User: The target is the carbon storage regulator from Xanthomonadaceae: MPATFVRIKVRAISCHMWWQGVDPKRLPMLILTRKERESIVIADTIFVTVKKVRRCRVSLVISGSGTAVSGTYDLRIGAHLQVCEHVTVTVHEASEGRVKLDIVAPRAVPVHREEVAARIRAEMQVRGQAARLGLPLVAAL

The starting design is a 65-residue minibinder: SLKEEIKRLFDELQNFKSAADVEMIIKNGRRLLKRAKSKKDREKLEMIISNAEYFYASAMEAAAQ

Where does it sit?

Expert: It lies against the target's strand from Met29 to Thr33, the loop and strand leading to Arg113, and the helix that follows. The structures are computed, as is every effect on binding, and nothing here is measured.

User: The first trial is Y54M, in binder helix 3. True or false: it weakens predicted binding.

Expert: Tyr54 touches the target's Pro28, Leu30, Arg107 and Val111 and hydrogen-bonds to the backbone of Pro106 and Val109. True, predicted binding becomes far weaker. Methionine touches target Pro28, Leu30 and Ala105 without those bonds, and binder Ser58 loses its hydrogen bond to target His112. These losses may contribute, but they don't show that any one contact is required.

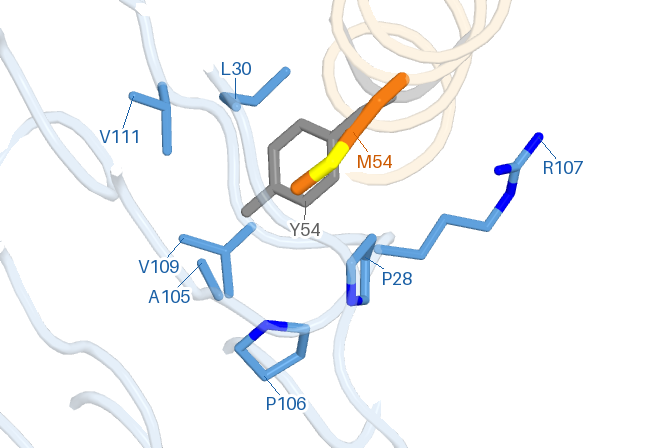
Y54M near target Pro28, Leu30 and Pro106, with the old side chain gray, the new one orange and target residues blue. The close-ups each come from a single predicted structure, whose polar contacts are dashed; the text counts only contacts that most of the models share.

User: Back on the starting design, Y54E comes with F55Y. Binder Phe55 rests against target Leu30, Leu32 and His112. Tell me if the pair compromises modelled binding.

Expert: Yes, severely, and the prediction cannot place the binder reliably. Putting a charge against a largely nonpolar patch may be costly, but this trial doesn't separate the substitutions.

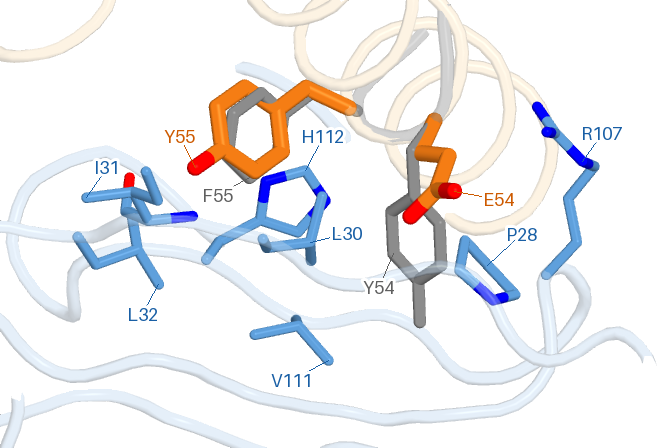
Y54E and F55Y laid onto the earlier design's pose, near target Pro28, Leu30, Leu32 and His112.

User: Next is F16Y. In a binder loop, Phe16 touches target Val116 and Ile120, and its backbone bonds to Arg113. Is the variant predicted to hold on as well as before?

Expert: Yes, and even better, so it becomes the current lead. Tyr16 keeps the Arg113 bond and the Val116 contact but leaves Ile120. Its hydroxyl may suit a partly exposed spot, though the contacts don't explain the gain.

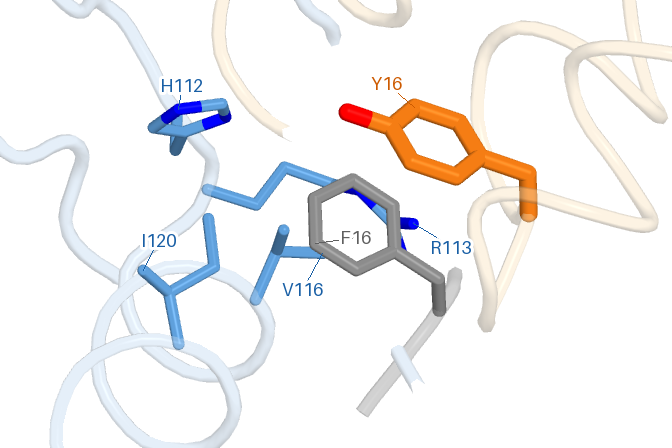
F16Y beside target His112, Arg113, Val116 and Ile120.

User: Now Y16W changes that tyrosine, and M47I changes a helix 3 residue touching target Ile31. True or false: together they weaken predicted binding.

Expert: True, it comes out weaker than the current lead. Trp16 retains the Arg113 and Val116 contacts, and Ile47 still meets Ile31. The bulkier ring or a β-branched residue in a helix could be responsible, but neither is tested alone.

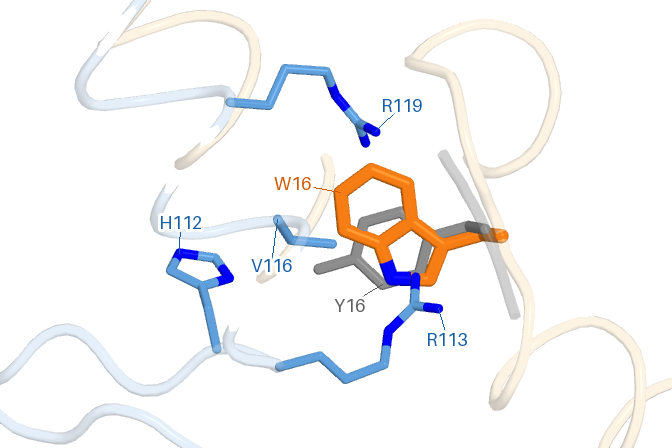
Y16W beside target His112, Arg113, Val116 and Arg119.

User: In binder helix 3, Ala59 touches target Leu141. Tell me if A59L compromises predicted binding.

Expert: It doesn't; it is predicted to strengthen it. Leucine reaches target His112 and Ile120, probably filling space between strand and helix that a methyl group leaves open. The current lead now carries F16Y and A59L.

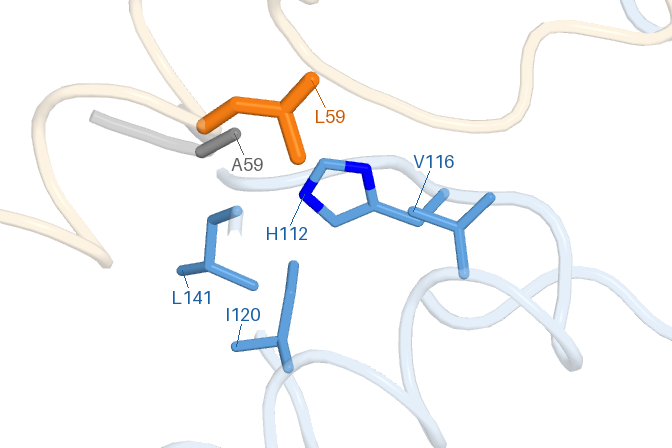
A59L among target His112, Val116, Ile120 and Leu141.

User: Asn15, in binder helix 1, only grazes target Arg113. Does the N15I variant hold on as well in the model?

Expert: Yes, about as well. Isoleucine also just brushes Arg113, suggesting this side chain contributes little. Binder Ser58 loses its bond to target His112 at no evident cost. The current lead stays.

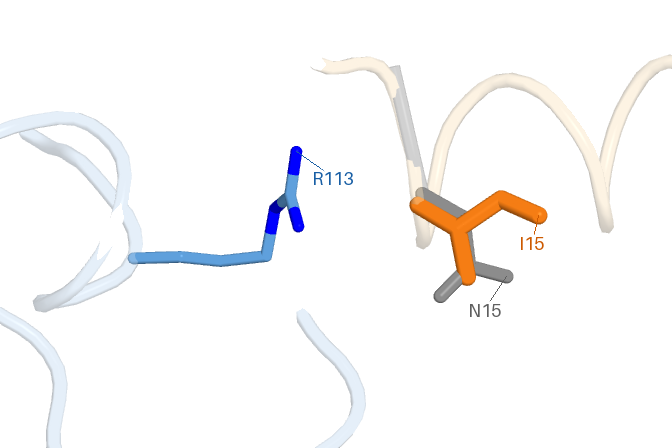
N15I next to target Arg113.

User: Ala62, late in binder helix 3, lightly contacts target Ile120, Met124, Arg127 and Leu141. True or false: A62E makes a weaker binder in the prediction.

Expert: True, predicted binding weakens. Glutamate touches Ile120 but lies near target Asp44, where the negative charges probably repel. Binder Tyr54 also loses contact with target Val111.

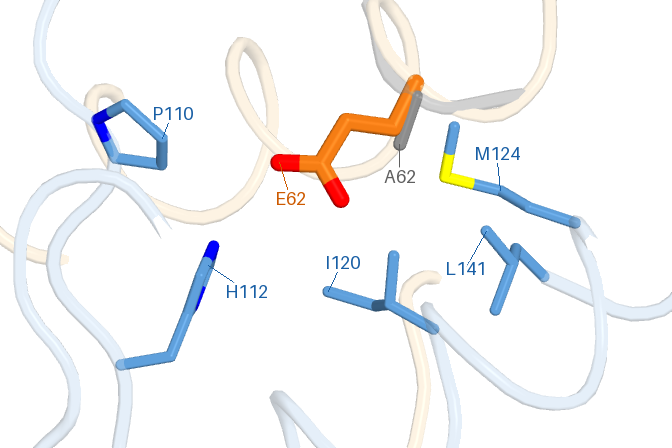
A62E near target His112, Ile120, Met124 and Leu141.

User: The next trial pairs A62Y with N51F. In binder helix 3, Asn51 hydrogen-bonds to the backbone of target Met29 and Ile31 and touches Leu30. Tell me if these compromise modelled binding.

Expert: Yes, greatly, and the binder adopts a different pose. Phe51 now lies against target Ala122, Gln125 and Val126, while Tyr62 skims Val116. Phenylalanine cannot bond to a strand edge as an amide does, which could explain the shift, though Tyr62 may share the blame.

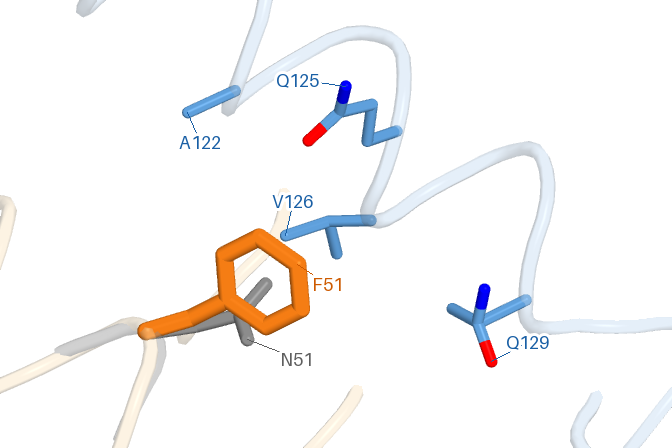
N51F with the old binder laid onto the new pose, near target Ala122, Gln125 and Val126.

User: Now Y54W with F55Y. In the current lead, Tyr54 spans target Leu30 and the loop around Arg107, while Phe55 touches Leu30 and Leu32. Is this variant expected to hold on as well?

Expert: Yes, about as well, so the current lead stands. Trp54 touches target Pro28, Met29, Leu30, Ala105 and Arg107 and bonds to the backbone of Arg107 and Val109. Tyr55 keeps only Leu30. Binder Ser58 trades its bond to target His112 for contact with Pro110, and binder Gln14 loses a bond to target Thr33. Gains and losses may cancel. Since F55Y is tolerated here, glutamate looks the likelier problem in the earlier pair, although the background differs.

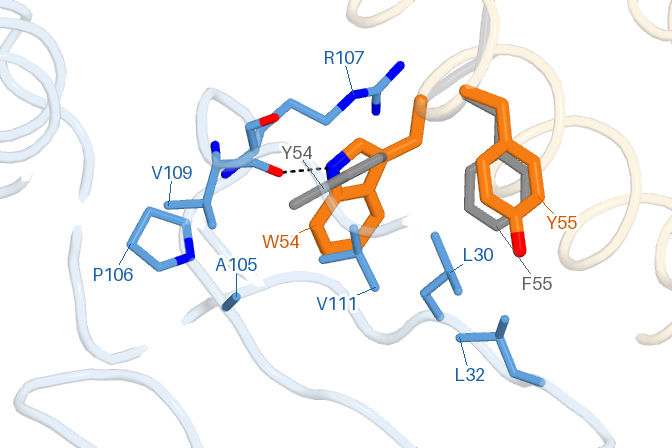
Y54W and F55Y among target Leu30, Leu32, Arg107 and Val109.

User: True or false: Q14M, in binder helix 1, weakens predicted binding.

Expert: Gln14 touches target Leu32 and Thr33 and hydrogen-bonds to the backbone of Ile31 and Thr33 and to the Thr33 side chain. Its own backbone bonds to target Arg113. True, the variant is predicted to be weaker. Methionine lies along Ile31, Leu32 and Thr33 with none of those bonds, and binder Tyr54 loses target Val111. Nonpolar contact apparently cannot replace the amide's bonds.

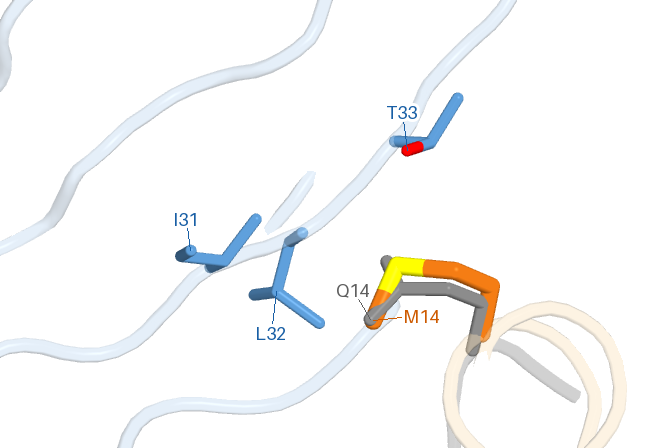
Q14M along target Ile31, Leu32 and Thr33.

User: Y54Q again replaces the tyrosine that covers target Leu30 and bonds to the backbone of Pro106 and Val109. Tell me if it compromises computed binding.

Expert: No, computed binding is about the same, and the current lead stays. Gln54 touches only target Pro28 and Leu30, so the ring and its bonds appear dispensable here. The contacts don't explain why methionine fares so much worse, though that trial lacks F16Y and A59L.

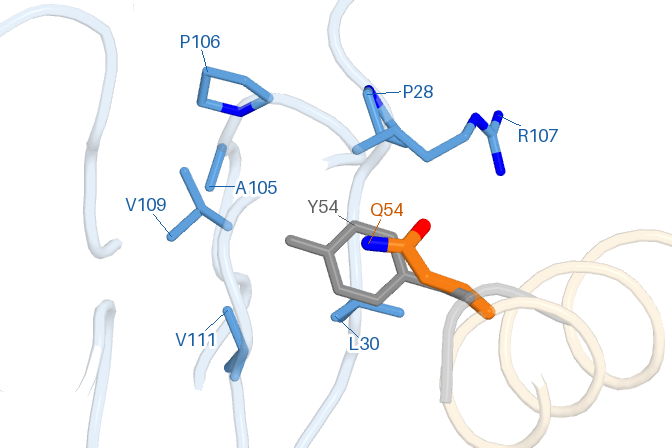
Y54Q near target Pro28, Leu30, Pro106 and Val109.

User: V22T in binder helix 2 comes with E61R in helix 3. Neither old residue has a lasting contact with the target. Is the variant predicted to hold on as well as before?

Expert: Yes, and even better, so both substitutions join the current lead. Arg61 bonds to the backbone of target Arg107 and touches Ala108, while Thr22 still makes no consistent contact. Binder Tyr16 gains a hydrogen bond to target His112, and the backbone of binder Asn15 bonds to target Arg113. Arginine's long reach to the loop is a plausible cause, but neither substitution is tested alone.

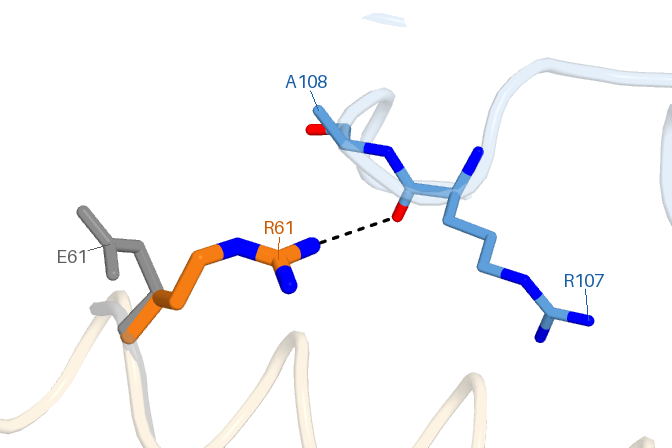
E61R beside target Arg107 and Ala108.

User: The backbone of binder Ala62 now bonds to target Arg127. True or false: A62L weakens modelled binding.

Expert: True, it is modelled as weaker. Yet leucine keeps that bond and adds contact with target Ile120, and the backbone of binder Ala63 gains a bond to Arg127. The contacts don't account for the decline. Taken with A62E, it suggests this position prefers a small residue.

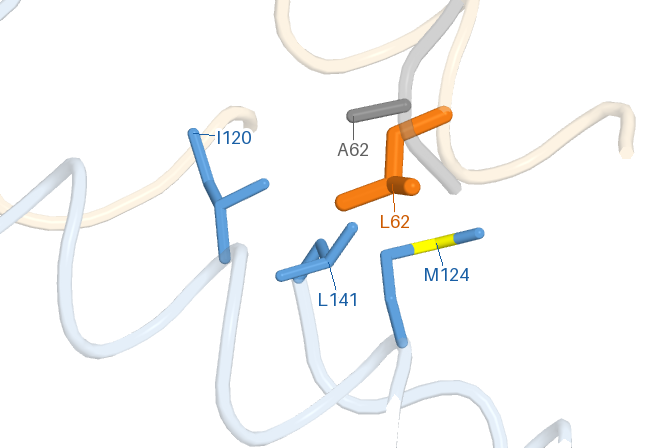
A62L near target Ile120, Met124 and Leu141.

User: Q14H replaces the glutamine bonded to target Ile31, Thr33 and Arg113. Tell me if it compromises predicted binding.

Expert: Yes, it does. Histidine touches Ile31, Leu32 and Thr33 and keeps the bonds to the Thr33 side chain and Arg113. It loses those to the strand's backbone, which is the likely cost. Binder Phe10 also loses contact with target Ile31.

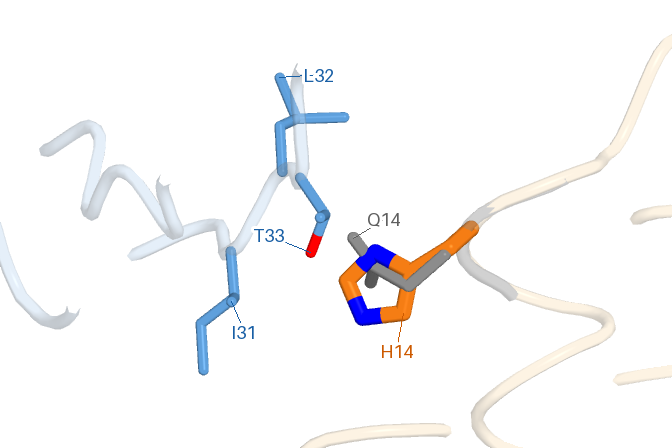
Q14H along target Ile31, Leu32 and Thr33.

User: Ser58, in binder helix 3, hydrogen-bonds to target His112. Does the S58L variant hold on as well in the prediction?

Expert: No, it is predicted to hold on less well. Leucine rests against target Pro110 and His112 without that bond. The bonds from binder Asn15 to target Arg113 and from binder Tyr16 to His112 disappear, as does binder Tyr54's contact with target Pro106. The larger side chain may disturb its neighbors' fit.

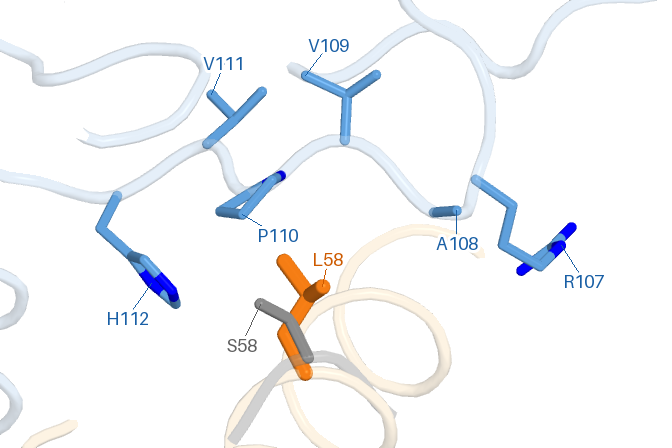
S58L beside target Pro110, Val111 and His112.

User: N51T changes only the asparagine bonded to the backbone of target Met29 and Ile31. True or false: it weakens predicted binding.

Expert: True, by a large margin. The binder shifts to a different pose, with Thr51 against target Val126. Threonine is polar but shorter and branched, and probably cannot reproduce the amide's bonds to the strand.

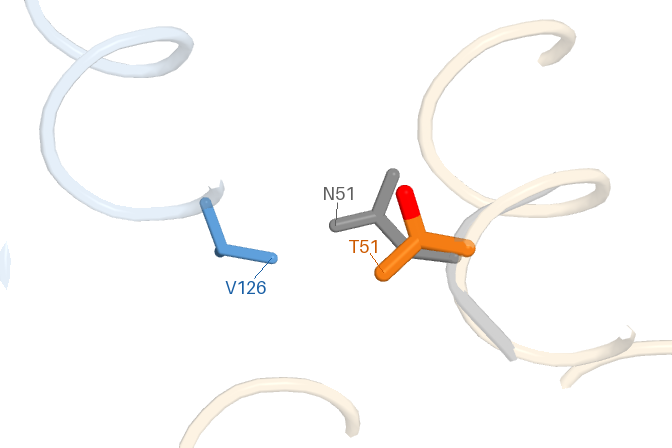
N51T with the old binder laid onto the new pose, near target Val126.

User: Q14T puts threonine in place of the glutamine bonded to that strand at Ile31 and Thr33. Tell me if it compromises modelled binding.

Expert: Yes, modelled binding suffers. Thr14 keeps only its backbone bond to target Arg113, and binder Phe10 loses target Ile31. Threonine seems too short to reach the strand, and like methionine and histidine it misses the backbone there.

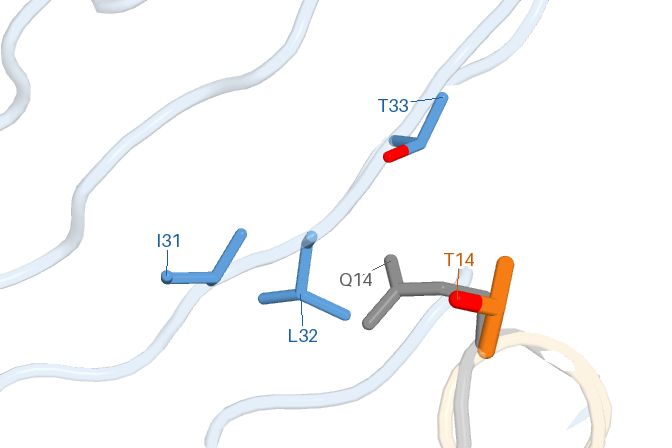
Q14T near target Ile31, Leu32 and Thr33.

User: Which design ranks best overall?

Expert: The one carrying F16Y, V22T, A59L and E61R. It ranks far above the start, and its interface is predicted with confidence: SLKEEIKRLFDELQNYKSAADTEMIIKNGRRLLKRAKSKKDREKLEMIISNAEYFYASLMRAAAQ

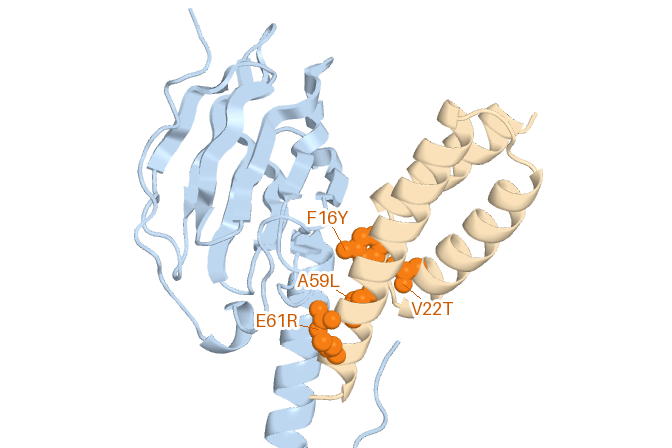
The final complex, with the target pale blue, the binder pale orange and side chains that differ from the start as orange spheres.

User: What does this target want from a binder?

Expert: The predictions favor amides at binder positions 14 and 51, where glutamine and asparagine hydrogen-bond to the target's backbone between Met29 and Thr33. Binder Phe10, Met47 and Phe55 cover that strand's nonpolar side chains. Around target His112, the predictions favor tyrosine at binder position 16, serine at 58 and leucine at 59. Binder Arg61, favored together with Thr22, reaches the target's Arg107 loop. Position 54 takes tyrosine, with glutamine, or tryptophan alongside Tyr55, about level in a later background.

The predictions argue against replacing either amide, especially Asn51, and against leucine at 58 or residues larger than alanine at 62. They also disfavor Y16W with M47I and, at least in the starting design, Y54M or the pairing of Y54E with F55Y.